# Fitting two helices to a charged and oily surface

How do you cover a surface where leucines and isoleucines sit beside glutamates and aspartates? Burying the hydrocarbon is favorable, but a carboxylate stripped of water needs a new partner. That is the problem posed by this DUF4325 domain-containing protein from Clostridium gasigenes.

Target sequence: MDIKVRNILGENISIEDAILLREIVRTNINTGVTIDFEGFEKISSVFLNCLLSDLINKFGREYIFKQVNVKNLSNYTDFSRVVLGTTFQ

Our 92-residue minibinder starts as: MSREEELEAALEMLNKYFEILKEFAKALMKALKQKKPKKFVFDFSGGRVEFEVEVETLEDVREAYRRFRRKYKAEFEDAKEILKELEEEENQ

Modelled complex:
């Protein structure tokens, strides 16, 4: 499933929106999900943690890395940290 | 009430707020899959909120979610005000 965040959540996204996006991902995780951040200059690490941490805890890091693909994320290093379990580098 | 007790109550309120948002988002995704109108009833100490939605698209889900968030914002703003008041007292 392809999720273009700007189309679903609009331009002004909040931390509460990360909770909604998380449930959209959870619902479609078995078929695989692509999250496209086109149109955003930066996505906060808090947003990424709210989106991913609960999913990682439930499904495991390896499964999330396989099933969730991220596109057009300008701060991909922060995504890698959350998925790989390092939040202080 | 002590400052510590007020802080703990505010943090518990914020945690409850995020849990309610999670449960609502989950329910909206179930409603989207079933393609049926859903009526939601939430009870809390300040009253009862009835929330009726028809969802066919993810845009419908987003709109219902944000409408619900706006209705629930007053509870969240009260907790934020308590935290702000406690911080100001410590600084004075």
């Amino acid at each position: 499933m392809d999720i273009k965040v700007r189309n679903i959540l609009g331009e002004n996204i909040s931390i509460e929106d990360a909770i909604l996006l998380r449930e959209i991902v959870r619902t479609n995780i078995n078929t695989g999900v692509t999250i496209d951040f086109e149109g955003f200059e930066k996505i906060s690490s808090v947003f990424l943690n709210c989106l991913l941490s609960d999913l990682i805890n439930k499904f495991g890091r390896e499964y999330i890395f396989k099933q969730v693909n991220v596109k057009n994320l300008s701060n991909y290093t922060d995504f890698s940290r959350v998925v790989l379990g390092t939040t202080f580098q | 009430m002590s400052r510590e007790e007020e802080l703990e109550a505010a943090l518990e309120m914020l945690n409850k707020y995020f849990e309610i948002l999670k449960e609502f988002a989950k329910a909206l995704m179930k409603a989207l899959k079933q393609k049926k109108p859903k009526k939601f009833v939430f009870d809390f100490s300040g009253g009862r909120v009835e929330f009726e939605v028809e969802v066919e698209t993810l845009e419908d889900v987003r709109e219902a979610y944000r409408r619900f968030r706006r209705k629930y914002k007053a509870e969240f703003e009260d907790a934020k005000e308590i935290l702000k008041e406690l911080e100001e007292e410590e600084n004075q």

Nothing here is measured at the bench: the structures and all effects on binding are computed. Each design is compared with the parent sequence, the best one so far, and every change is in the binder.

## Along the two helices

We begin with p.Leu21Ile/p.Arg62Lys/p.Arg66Lys/p.Phe76His. Leu21, in the first helix, rests on target Glu16. In the second, Arg62 touches target Leu9, Arg66 hydrogen-bonds to that leucine's backbone and pairs with target Asp17, and Phe76 has no lasting contact. This is a far poorer predicted binder, with no reliable placement on the target. Losing Arg66's polar links may contribute, but the changes cannot be separated.

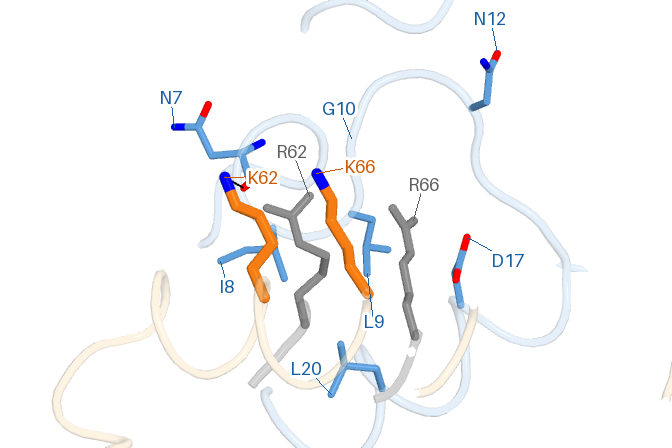
Changes p.Arg62Lys/p.Arg66Lys near target Leu9 and Asp17, with old side chains gray, new ones orange and target residues blue. Throughout, dashed lines are the polar contacts of just the one model drawn; the text goes by what most predictions agree on, which may be fewer bonds.

Next comes p.Phe18Ala/p.Leu21His/p.Lys22Met/p.Lys33Arg. Phe18 lies against target Ile19 and Leu21 against Glu16; Lys22 grazes the target, and Lys33 makes no consistent contact. The design underperforms badly in silico. Its docking is uncertain, plausibly because a small alanine and a polar histidine offer less hydrophobic cover.

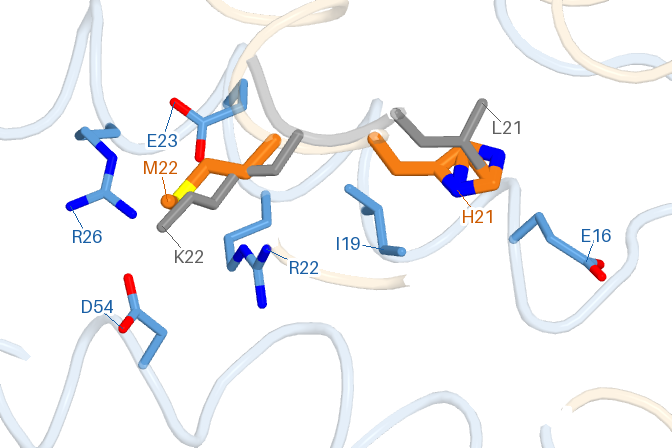
Changes p.Leu21His/p.Lys22Met near target Glu16, Ile19 and Glu23.

In p.Ala25Pro/p.Lys33Leu/p.Leu58Asp/p.Phe76Leu, two contact positions change: Ala25 nestles against target Leu20 and Glu23, and Leu58 meets target Met1, Ile8 and Ile24. The combination is predicted to be strongly deleterious, and no dependable complex emerges. Proline disrupts helices and aspartate suits an oily patch poorly, so either could be responsible.

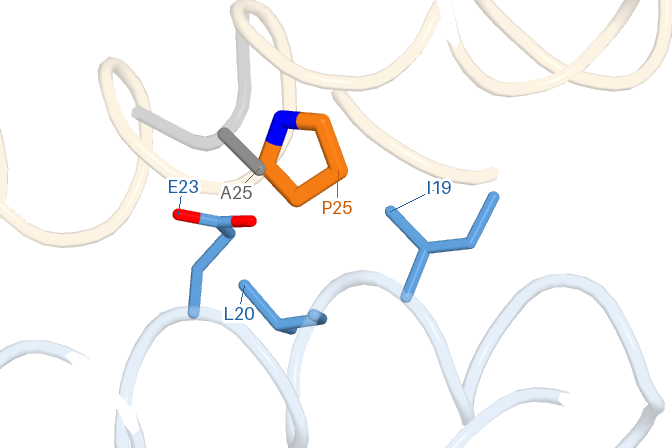
Change p.Ala25Pro beside target Ile19, Leu20 and Glu23.

Now take p.Met29Leu/p.Arg69Tyr. Met29 reaches target Glu23, Ile24 and Thr27. Arg69 hydrogen-bonds to target Ser14, leans on Glu16 and forms a salt bridge with Asp17. The pair is predicted to be neutral. Leucine gives up Thr27, while tyrosine hydrogen-bonds to Ser14 and Asp17, perhaps standing in for the salt bridge. Binder Lys22 and Val61 also settle against target Glu23 and Leu20, respectively.

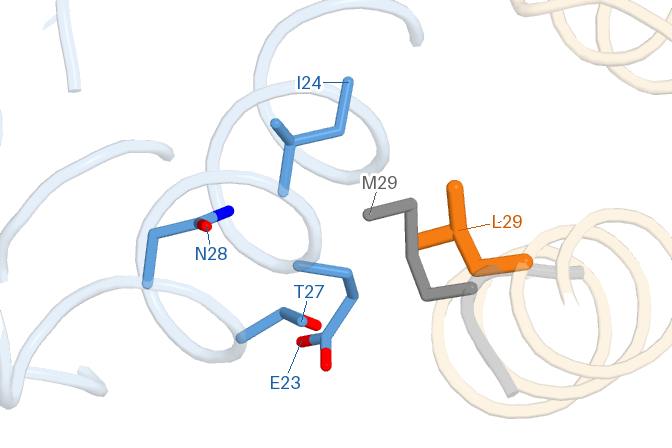
Change p.Met29Leu facing target Glu23, Ile24 and Thr27.

With p.Leu11Glu/p.Met29Leu, the same methionine changes alongside Leu11, which lies outside the interface. In silico, this design matches the parent sequence. Leu29 again keeps target Glu23 and Ile24, suggesting that the reach to Thr27 is dispensable.

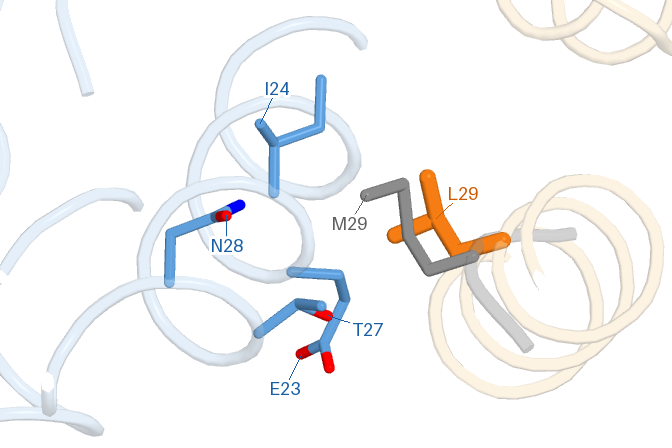
Change p.Met29Leu near target Glu23, Ile24, Thr27 and Asn28.

## Around target Glu16 and Asp17

Binder Tyr17 both touches and hydrogen-bonds to target Glu16. The design p.Tyr17Ala/p.Leu21Phe/p.Arg62Lys/p.Phe76Ala alters it together with Leu21, also on Glu16, Arg62, on Leu9, and the noncontacting Phe76. We get a much poorer predicted binder, whose position is unresolved. Removing the tyrosine may matter, though shrinking Phe76 could also unsettle the binder's fold.

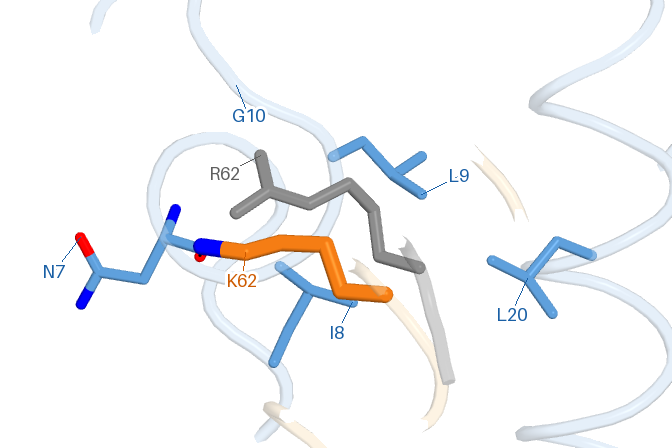
Change p.Arg62Lys near target Ile8, Leu9 and Leu20.

Consider p.Leu21Phe/p.Arg69Val, which replaces Leu21 on target Glu16 and removes the arginine linking target Ser14 and Asp17. The predicted effect is neutral. Both new side chains touch Glu16, but position 69 loses its polar bonds, and binder Tyr17 loses contact with Glu16. Those interactions appear expendable in this setting, and Phe21 alone is unlikely to explain the previous result.

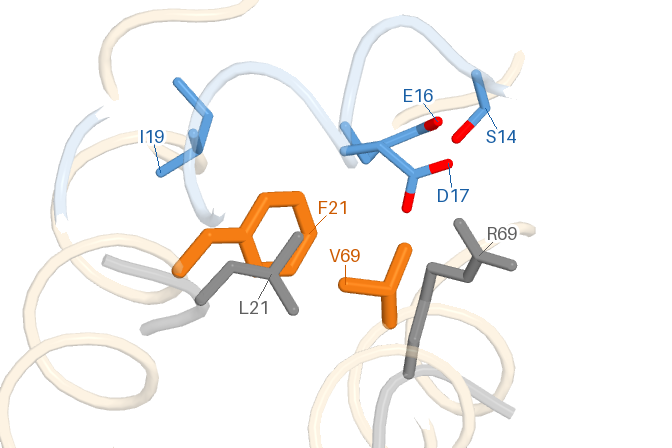
Changes p.Leu21Phe/p.Arg69Val around target Ser14, Glu16 and Asp17.

The changes p.Leu7Lys/p.Asp78Glu involve residues with no steady hold on the target. This design is about as good a predicted binder as the parent sequence. Neither replacement gains a contact, consistent with that result.

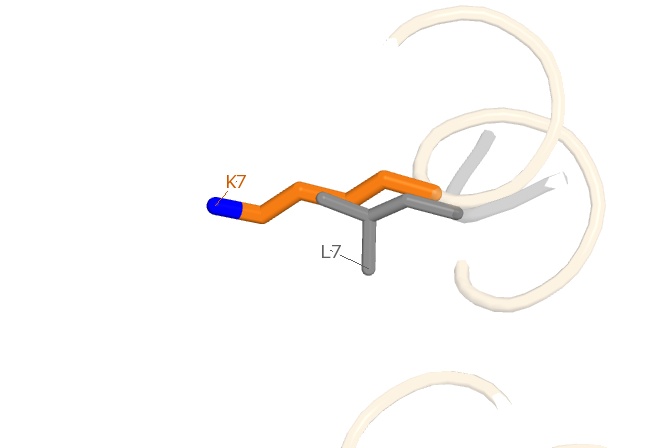
Change p.Leu7Lys, with no target residue near enough to draw.

Then p.Tyr17Phe/p.Arg66Lys removes the hydroxyl that bonds to target Glu16 and replaces the arginine bridging target Leu9 and Asp17. It underperforms in silico. Phe17 still touches Glu16, without a hydrogen bond; Lys66 keeps the Leu9 backbone bond but loses the salt bridge. Binder Arg62 gains contact with target Ile8. Since the Tyr17 bond was lost harmlessly before, suspicion falls on position 66, where arginine's broad guanidinium can serve both partners.

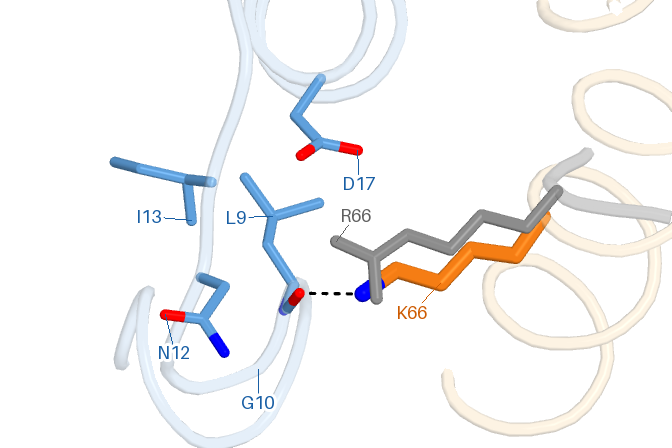
Change p.Arg66Lys near target Leu9 and Asp17.

## The Glu23 and Ile24 side, and its neighbors

In p.Lys22Gly/p.Lys26Glu/p.Met29Leu/p.Leu58Met, Lys22 only brushes the target, Lys26 lies on target Glu23, and Met29 and Leu58 share target Ile24. Together the changes are predicted to be neutral. Leu29 and Met58 keep Ile24 covered, and Met58 retains target Ile8 but not Met1. Glu26 brings a like charge close to Glu23, a cost that seems small or offset.

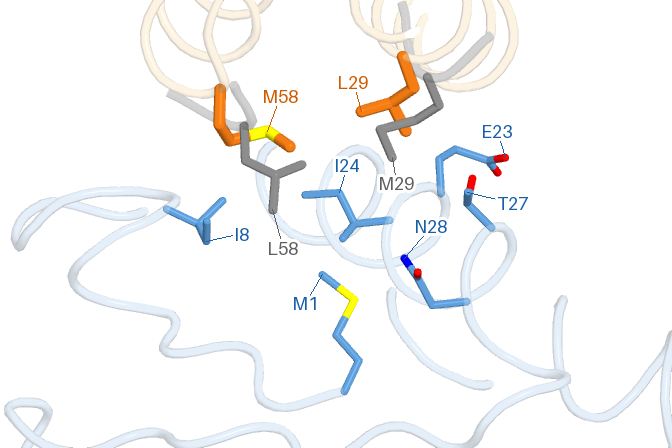
Changes p.Met29Leu/p.Leu58Met around target Ile8, Glu23 and Ile24.

We turn to p.Tyr17Lys/p.Ala25Arg/p.Glu59Asp/p.Arg66Leu. Tyr17 engages target Glu16, Ala25 sits against Leu20 and Glu23, Glu59 skims Asn7, and Arg66 holds Leu9 and Asp17. The prediction is severely deleterious, with no trustworthy binding arrangement. Arginine may crowd alanine's narrow space, and leucine cannot supply Arg66's polar bonds.

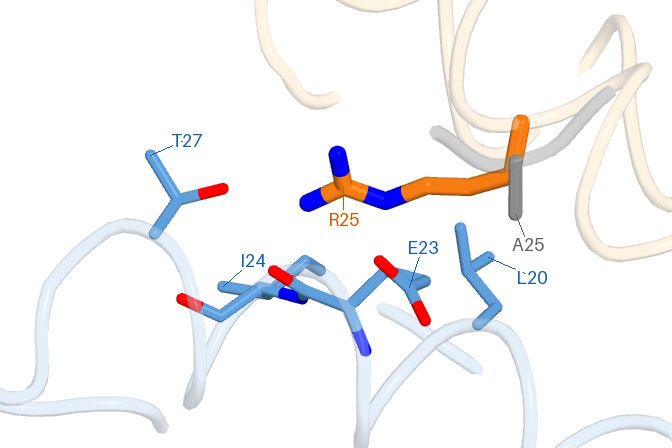
Change p.Ala25Arg facing target Leu20, Glu23 and Ile24.

What about p.Lys22Leu/p.Met29Phe, which changes the marginal lysine and the methionine over target Glu23, Ile24 and Thr27? It is a much poorer predicted binder. Leu22 now meets target Ile19 and Glu23, Phe29 reaches Leu20, and contacts appear elsewhere. However, binder Ala25 loses target Leu20 and Glu23, and Leu58 loses Ile24. The bulkier packing may prop the helices away from the surface.

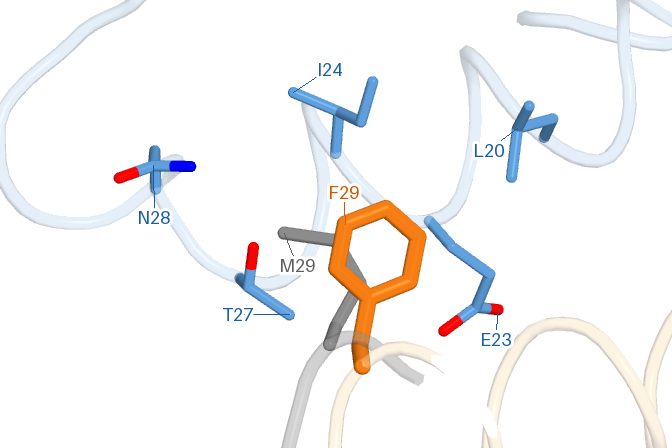
Change p.Met29Phe near target Leu20, Glu23 and Ile24.

## The second helix and surrounding positions

The design p.Tyr65Glu/p.Arg66Pro alters adjacent residues. Tyr65 covers target Glu16 and Leu20 and hydrogen-bonds to the Glu16 backbone; Arg66 links Leu9 and Asp17. It underperforms by a wide margin in silico and cannot be placed with confidence. Glutamate would face an acidic patch, while proline would remove the salt bridge and probably distort the helix.

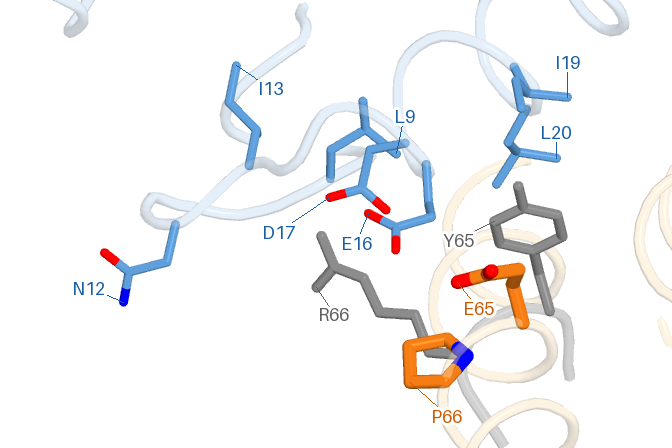
Changes p.Tyr65Glu/p.Arg66Pro, laid onto the earlier design's pose, near target Leu9, Glu16, Asp17 and Leu20.

Now comes p.Lys22Gly/p.Met29Leu/p.Lys39Arg/p.Arg62Val. Lys22 is peripheral, Met29 spans target Glu23, Ile24 and Thr27, Lys39 sits on a strand outside the interface, and Arg62 touches target Leu9. The set is predicted to be beneficial and becomes the parent sequence. Val62 contacts both Leu9 and Leu20, so a compact hydrophobe may suit this spot better than a long cation. Gly22 and Leu29 appeared in neutral designs, which makes valine a reasonable explanation, though it is never tested alone.

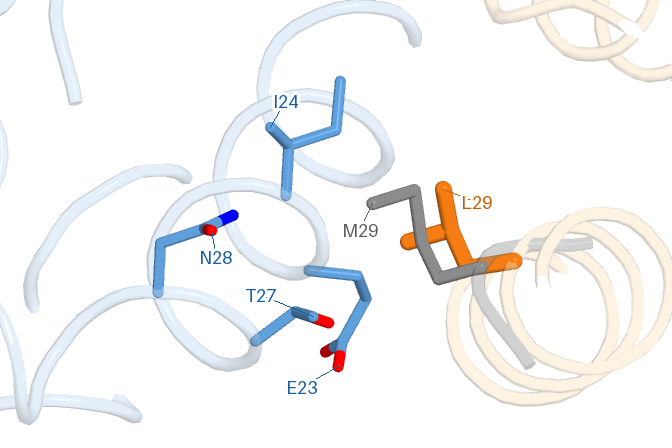
Change p.Met29Leu against target Glu23 and Ile24.

On that background, p.Leu29Arg/p.Arg69Tyr replaces the leucine on target Glu23 and Ile24 and the arginine at Ser14, Glu16 and Asp17. The result is a poorer predicted binder. Arg29 adds a hydrogen bond to target Thr27, and Tyr69 bonds to Ser14 and Asp17. Tyr69 was tolerated earlier, so placing a charge against Ile24 is the likelier cost, although the background differs.

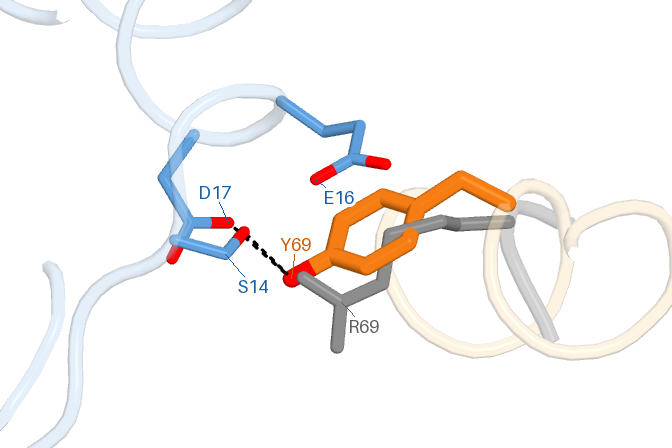
Change p.Arg69Tyr near target Ser14, Glu16 and Asp17.

The changes p.Asp43Glu/p.Ala64Glu fall on the strand and the second helix, where neither residue consistently meets the target. This design outperforms the parent sequence in silico, and both are kept. The glutamates make no steady target contacts either, so direct contacts do not explain the gain.

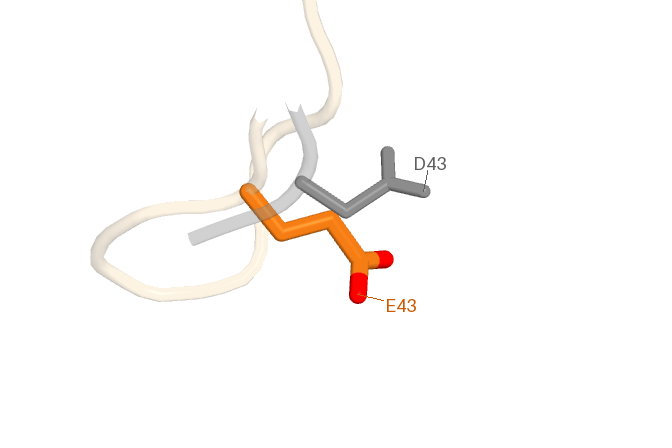
Change p.Asp43Glu, with no target residue close enough to show.

## The interface as a whole

That last design is the best overall and a better predicted binder than the start, carrying p.Lys22Gly/p.Met29Leu/p.Lys39Arg/p.Asp43Glu/p.Arg62Val/p.Ala64Glu.

Its sequence is: MSREEELEAALEMLNKYFEILGEFAKALLKALKQKKPKRFVFEFSGGRVEFEVEVETLEDVVEEYRRFRRKYKAEFEDAKEILKELEEEENQ

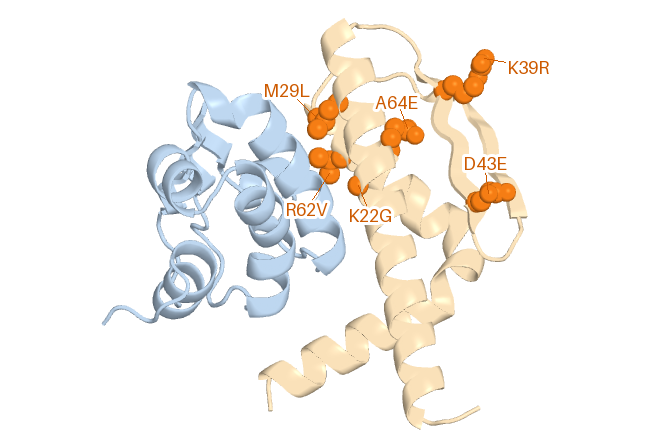
The final complex, with the target pale blue, the binder pale orange and side chains that differ from the start as orange spheres.

So what does this target want? The predictions favor compact hydrophobic cover for target Ile8, Leu9, Leu20 and Ile24, supplied by binder Ala25, Leu29, Leu58, Val61 and Val62. Binder Phe18 covers target Ile15, Ile19 and Cys50. Farther along, binder Leu83 and Glu87 touch Ile15, and Glu90 hydrogen-bonds to target Ser45 and the Val46 backbone, though these binder positions remain untested.

At the acidic patch, the predictions favor keeping binder Arg66 for target Asp17 and the Leu9 backbone, with Tyr17, Leu21 and Tyr65 around target Glu16. Position 69 appears more forgiving. They argue against proline in the contact helices, bulky residues at 25 or at 22 and 29 together, and charges against the hydrophobic patch, although all of that evidence comes from combined changes.